The site on the pilus assembly protein HicB poses a mixed chemical problem. Its helical part sets a tyrosine ring among lysine, arginine and aspartate side chains, while the neighbouring strands and loop offer histidine, more charges and backbone groups. A binder has to cover nonpolar surface without stranding the polar groups around it. All structures and binding outcomes here are computed predictions, and none is an assay measurement.

The target sequence is: MNSKHQKTLQAVFAKPISATIEWRRIELLLIGIGCQCVEGEGSRVSFLMNCHRLDLHRPHPGKEAKRYQVKDVQSFLVLIGVKP

The starting design, a 93-residue minibinder, is: QKYKVEFRTKIKDKENGLFVEFIKALFEDGTIEADLFIIIKKNGKKEDWYGKEIDVTKKISDKVFDEIKKFVEKYGVKNPEKIVEKIKKILNQ

Modelled complex:
């Protein structure tokens, strides 16, 4: 996991929940950790690791993940044993 | 901070190939995030989708419902006004 991924990981776990994390940074972090990225229908995307599944919608029209999505990512990372 | 309340509502309409998801999240600082997603499969060609950030602190504009109606009608959805009424109920919860 590179330094950009580490910064994104720290941002995902920030308090209060960040509203400024670019979606692409989260996507690259999850892939970099080893999640399989599975494209769903329309805006839907799933990330799979260790029999755990995270379902999200890609943001539109903006670039930033919503805070509820950041919380979902944080919870998923805890489930798969990843901490900042 | 923690989020305080999250509300997720889904509609599946298999006849029209339609999936709707509404997410509303309230945070400790009193702010709200709310998004509506509508996904449609075209008849054998390509999928399309509509995404809209919803300001739930205000009455939702009829323009939003006109946009939704036009989107579903573009793809030949049956009973588009019934679908719009279901979405209205979700957004006004």
């Amino acid at each position: 996991m590179n330094s950009k991924h580490q910064k994104t990981l720290q941002a995902v776990f920030a308090k209060p929940i960040s509203a400024t994390i670019e979606w692409r940074r989260i996507e690259l972090l999850l892939i970099g950790i080893g999640c399989q990225c599975v494209e769903g229908e329309g805006s839907r995307v799933s990330f799979l690791m260790n029999c755990h599944r995270l379902d999200l919608h890609r943001p539109h029209p903006g670039k930033e993940a919503k805070r509820y999505q950041v919380k979902d990512v944080q919870s998923f990372l805890v489930l798969i044993g990843v901490k900042p | 901070q923690k989020y305080k309340v999250e509300f997720r509502t889904k509609i599946k309409d298999k006849e029209n190939g339609l999936f709707v998801e509404f997410i509303k999240a309230l945070f400790e600082d009193g702010t709200i995030e709310a998004d509506l997603f509508i996904i449609i499969k075209k008849n054998g060609k390509k999928e399309d989708w509509y995404g809209k950030e919803i300001d739930v602190t205000k009455k939702i504009s009829d323009k939003v419902f006109d946009e939704i109606k036009k989107f579903v009608e573009k793809y030949g959805v049956k009973n588009p006004e019934k679908i719009v009424e279901k979405i209205k109920k979700i957004l006004n919860q």

The binder presents a β-sheet to this site. Each mutant is built on the current lead, initially the starting design, and compared with it. All edits are to the binder.

## Mutant 1: F19M, T31I, E33D, W49K

Predicted binding after these four edits is much weaker. In the lead, F19 rests on target R44, W49 covers target G42, S43 and H60, and T31 and E33 both engage target R67. The mutant has no reliable pose. Losing two rings and a hydroxyl may matter, but no single edit can be blamed.

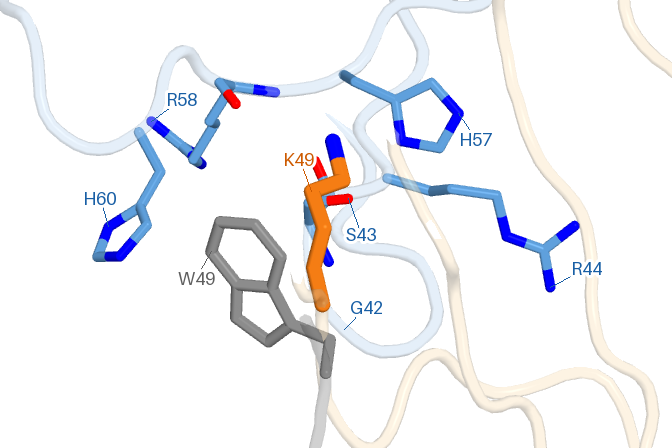
W49K is laid onto the earlier pose near target G42, S43 and H60, with the old side chain gray, the new one orange and target residues blue. The close-ups each come from a single predicted structure, whose polar contacts are dashed; only those that persist from model to model count as bonds in the text.

## Mutant 2: F19Q, E21R, F27S, I39Y

In complex with the target, this combination is predicted to reduce affinity sharply. It replaces F19 and I39, which lie against target R44, F27, which meets target I17, R67 and Y68, and E21, which hydrogen-bonds to target H57. No dependable complex emerges, and the four effects cannot be separated.

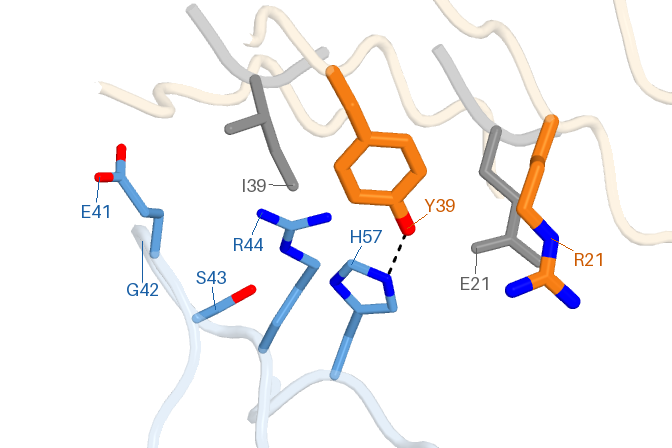
I39Y and E21R are shown with target E41, R44 and H57.

## Mutant 3: K4Y

Under K4Y, predicted binding is much better. The loop lysine has no lasting contact, whereas tyrosine lies against target K71. A ring probably suits that side chain's hydrocarbon stem better than a second positive charge does. Elsewhere, binder I39 gains target G42, while Q1 and F27 lose target P16 and I17, respectively. This becomes the current lead.

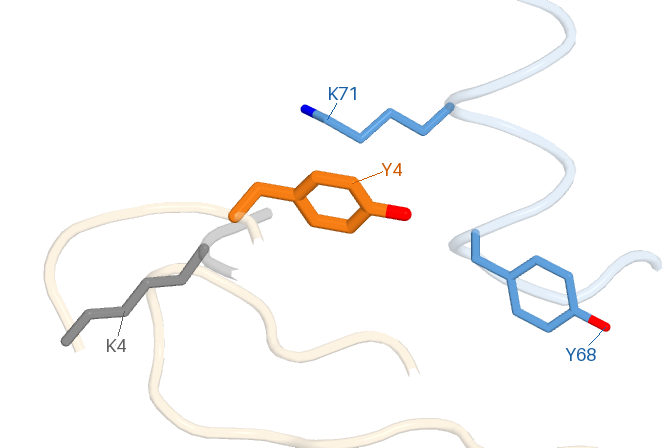
K4Y is shown beside target Y68 and K71.

## Mutant 4: D29E

Under D29E, the modelled interface becomes far weaker. D29, in the loop between strands 2 and 3, forms a salt bridge with target R67. Glutamate keeps the charge but adds a methylene, and the mutant cannot be placed with confidence. Charge alone appears insufficient here.

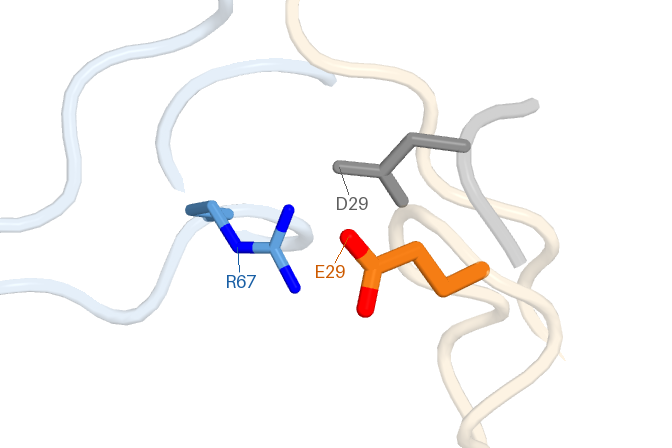
D29E is overlaid on the earlier pose beside target R67.

## Mutant 5: D29G

D29G behaves as a badly compromised binder in the model. Glycine removes the acid facing target R67 and loosens the backbone, again leaving no trustworthy pose. Both substitutions suggest that aspartate's particular geometry matters, perhaps for shaping the loop as well as meeting the arginine.

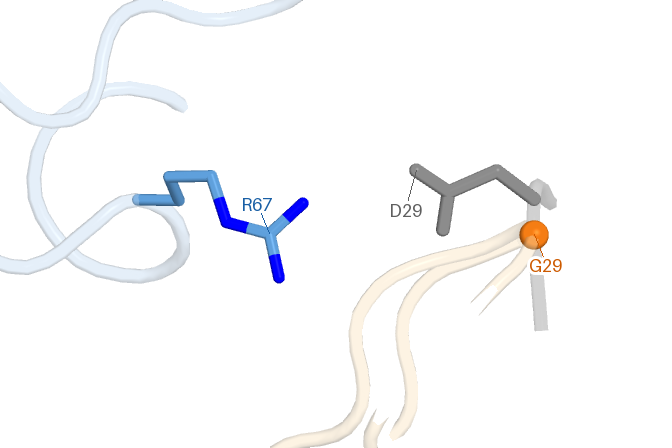
D29G is overlaid on the earlier pose next to target R67.

## Mutant 6: G51E

Computed binding after G51E is much stronger. Glycine on strand 4 only grazes target H60. Glutamate reaches target S43, fitting against it and hydrogen-bonding to both its side chain and backbone. This anchor plausibly outweighs the contacts lost by binder W49 (target S43 and H60) and binder K41 (packing on target E41). G51E joins the current lead.

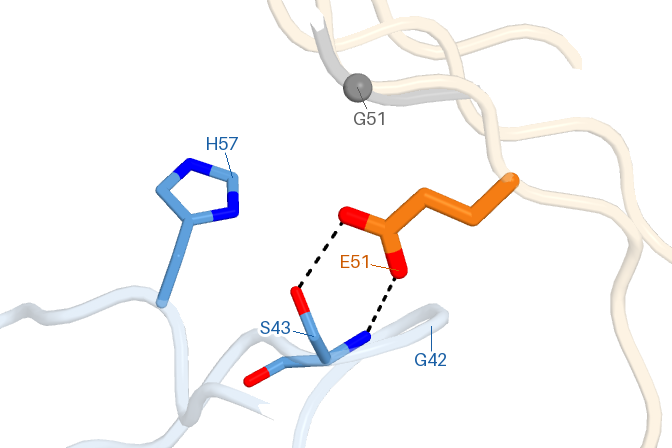
G51E is shown near target G42, S43 and H57, with the old binder laid onto the new pose.

## Mutant 7: Y4F, F22R, N43K, D48E

Together, these edits are predicted to enhance affinity. Without the hydroxyl, F4 touches target Y68 as well as K71, while the other three positions make no steady target contact before or after. Binder R8 gains a hydrogen bond to the backbone of target D55, and E33 loses its Y68 packing and its bonds to the target's R67 and Y68 backbone. Broader ring contact may help, but no edit is isolated. All four enter the current lead.

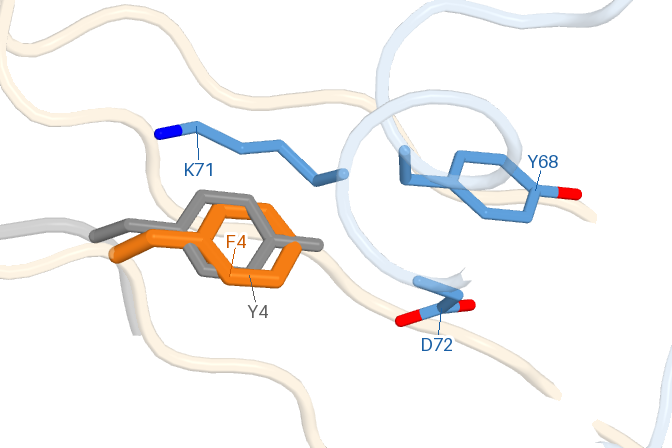
Y4F is shown with target Y68, K71 and D72.

## Mutant 8: I39Q

Under I39Q, predicted binding is worse. Isoleucine on strand 3 spans target E41, G42 and R44. Glutamine keeps only E41, adding a hydrogen bond to its backbone. Binder E33 recovers its backbone bonds, but F4 leaves target Y68 and R8 leaves target D55. The new polar contacts seem a poor trade for broad nonpolar coverage.

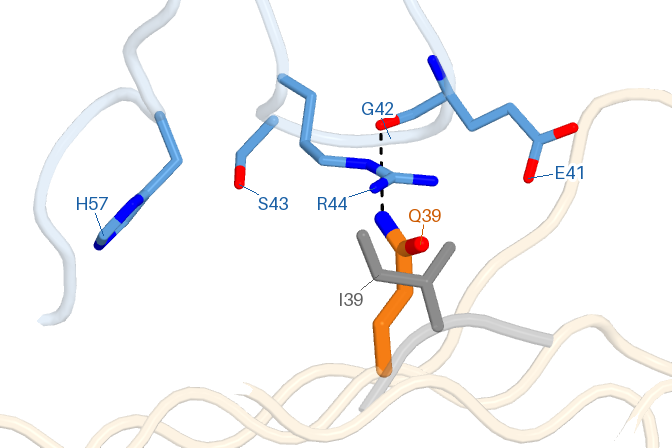
I39Q is shown with target E41, G42 and R44.

## Mutant 9: F19M, F37I, W49Y, E51G

Under these edits, the interface is expected to become much weaker. They change the rings resting on target R44 (F19), H57 (F37) and E41 and G42 (W49), and remove E51's hold on target S43. No convincing pose remains. Undoing G51E probably contributes, though the others' share is unknown.

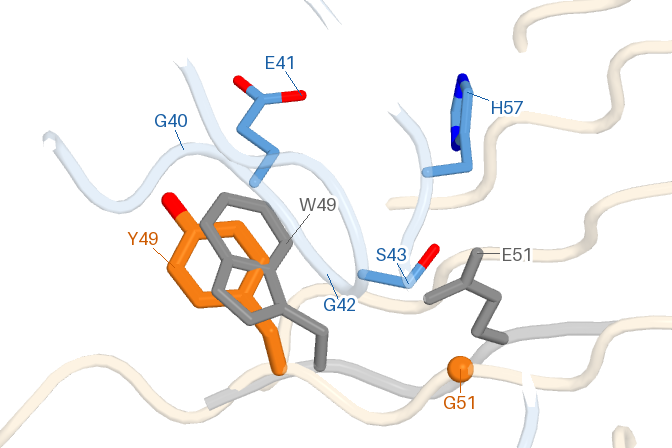
W49Y and E51G are shown near target E41, G42 and S43.

## Mutant 10: A25R

A25R behaves as a severely impaired binder in the prediction. Alanine on strand 2 sits against target Y68, and with arginine the complex is no longer reliably modelled. A long side chain probably has too little room there.

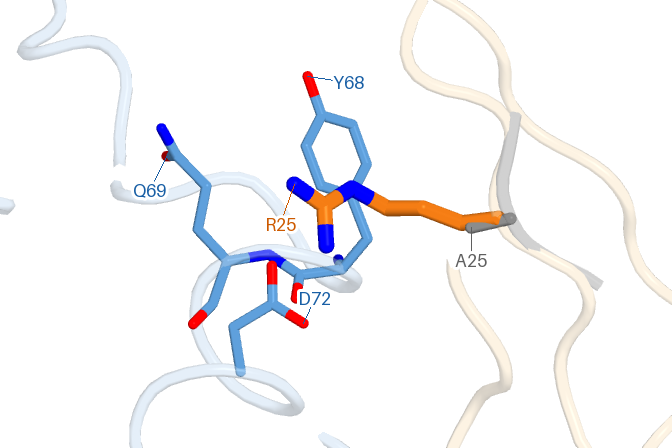
A25R is laid onto the earlier pose near target Y68, Q69 and D72.

## Mutant 11: N92K

Predicted binding after N92K is about the same. Neither residue, on the binder's second helix, makes steady contact with the target, so the added charge presumably has little to act on. The edit is not kept.

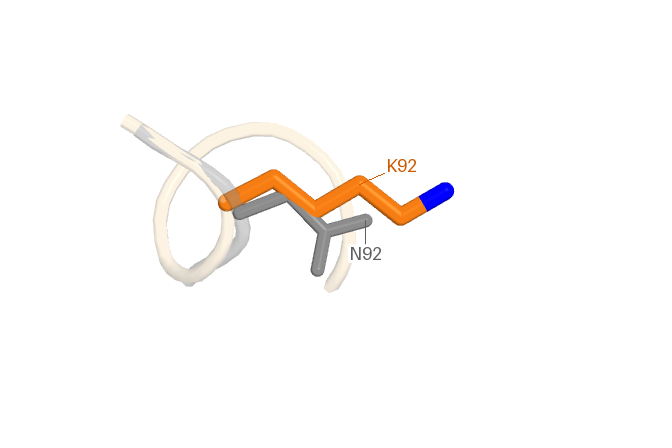
N92K is shown with no target residue close enough to draw.

## Mutant 12: I23E

For the modelled complex, I23E is a strongly affinity-reducing change. Both side chains on strand 2 touch target Y68, but glutamate brings a negative charge near target D72. Binder F19 also shifts from target R44 to E41, and E21 pairs with R44. Repulsion and a poorer nonpolar match to the ring likely outweigh that new salt bridge.

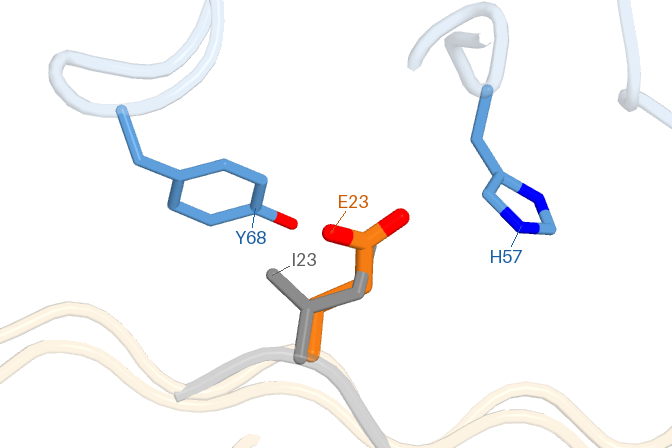
I23E is shown with target H57 and Y68.

## Mutant 13: A25L

Under A25L, computed binding is far worse. Leucine keeps the nonpolar character of alanine's contact with target Y68, yet yields no credible pose. Taken with A25R, this points to size as the constraint.

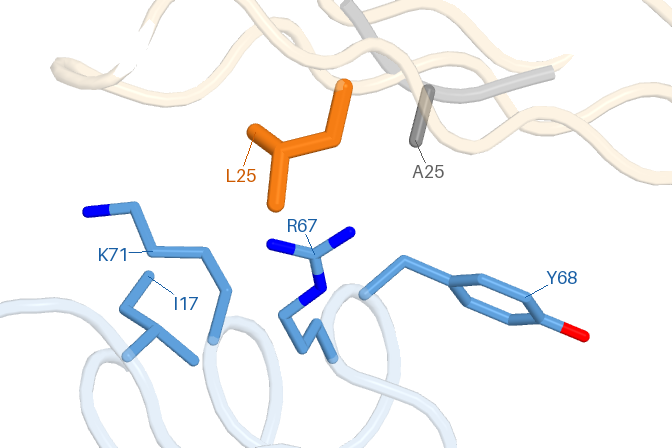
A25L is laid onto the earlier pose among target I17, R67, Y68 and K71.

## Mutant 14: E33D

Under E33D, the predicted interface becomes neither clearly stronger nor weaker. The shorter acid on strand 3 keeps the salt bridge to target R67 but loses its packing there. Binder D29 also loses its bridge to R67, hinting that the earlier D29 results involve more than ion pairing. The current lead keeps E33.

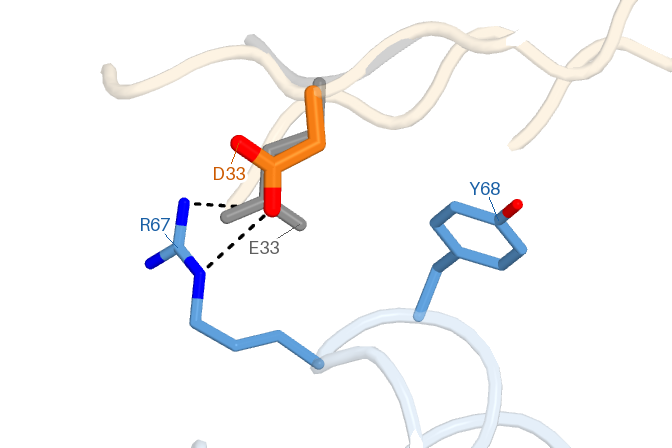
E33D is shown beside target R67 and Y68.

## Mutant 15: F27E, F37D, I39H, W49V

This variant is modelled as a heavily compromised binder. Acids replace the rings on target I17, R67 and Y68 (F27) and on H57 (F37), while I39 and W49 give up their shapes over target E41 and G42. The pose becomes unreliable, plausibly from the combined loss of nonpolar surface.

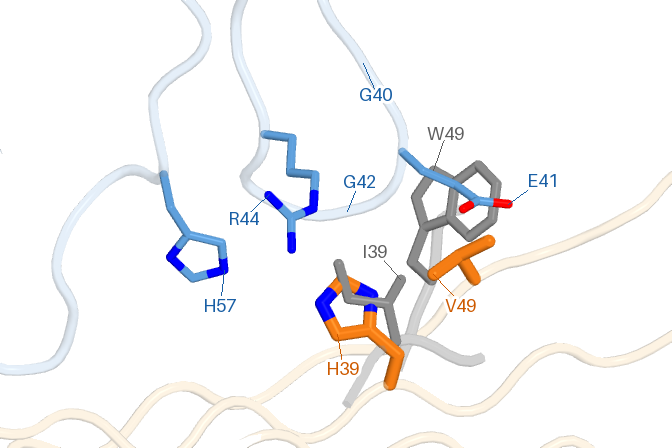
I39H and W49V are shown near target E41, G42 and R44.

## Mutant 16: K10L

Predicted binding after K10L is much weaker. Lysine on strand 1 lies near the like charge of target R44, and leucine makes no lasting contact. Relieving that repulsion might be expected to help, so local contacts do not explain the result. Farther away, binder F4 loses target Y68 and K71 and V5 takes its place, suggesting a shifted strand.

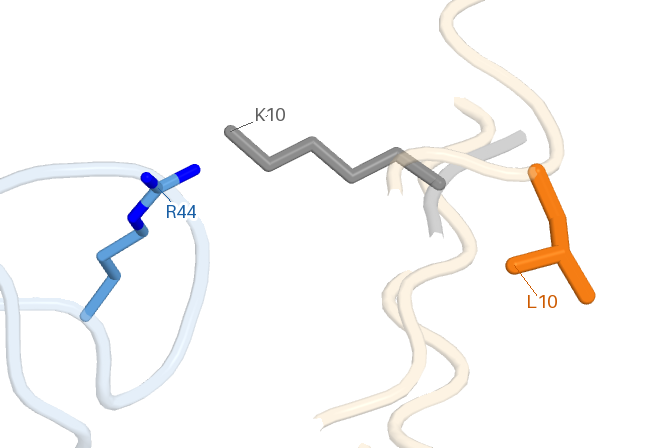
K10L is shown near target R44.

## Mutant 17: F4K

In the computed complex, F4K reduces affinity greatly. Lysine still touches target Y68 and K71 and adds a salt bridge to target D72. Binder E28 loses its bridge to K71, while E33 regains a bond to Y68's backbone. As with K4Y, the comparison suggests that a flat ring serves better than a flexible cation.

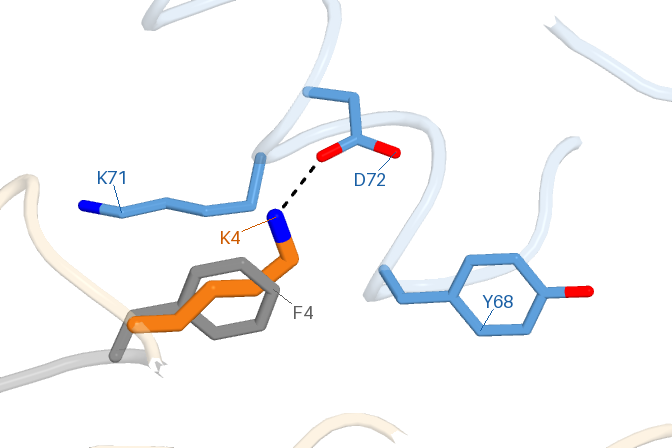
F4K is shown with target Y68, K71 and D72.

## What the predictions favor

The best design is mutant 7, predicted to bind far better than the start, with a confidently modelled interface. Its net edits are K4F, F22R, N43K, D48E and G51E.

Its sequence is: QKYFVEFRTKIKDKENGLFVERIKALFEDGTIEADLFIIIKKKGKKEEWYEKEIDVTKKISDKVFDEIKKFVEKYGVKNPEKIVEKIKKILNQ

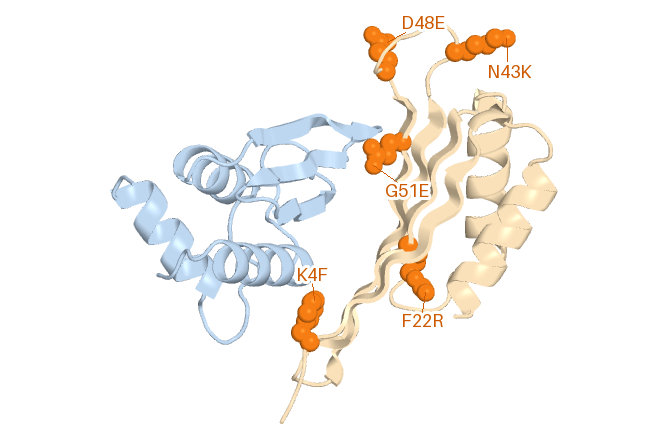
The final complex shows the target in pale blue and the binder in pale orange, with side chains that differ from the start as orange spheres.

Around target Y68 and K71, the predictions favor an aromatic residue at binder position 4, a nonpolar one at 23 and a small one at 25. On the other side, they favor glutamate at 51 to hydrogen-bond with target S43, and isoleucine at 39 to cover target E41, G42 and R44. Binder F19, F27, F37 and W49 supply further packing, though they are tested only in groups.

Binder acids meet the target's basic residues: E28 pairs with K71, D35 and E53 with K66, and D29 and E33 with R67. Position 33 tolerates either acid, whereas 29 favors aspartate. The predictions argue against bulk at 25, an acid at 23, lysine at 4 and leucine in place of K10, and against trading nonpolar coverage for an extra hydrogen bond or salt bridge.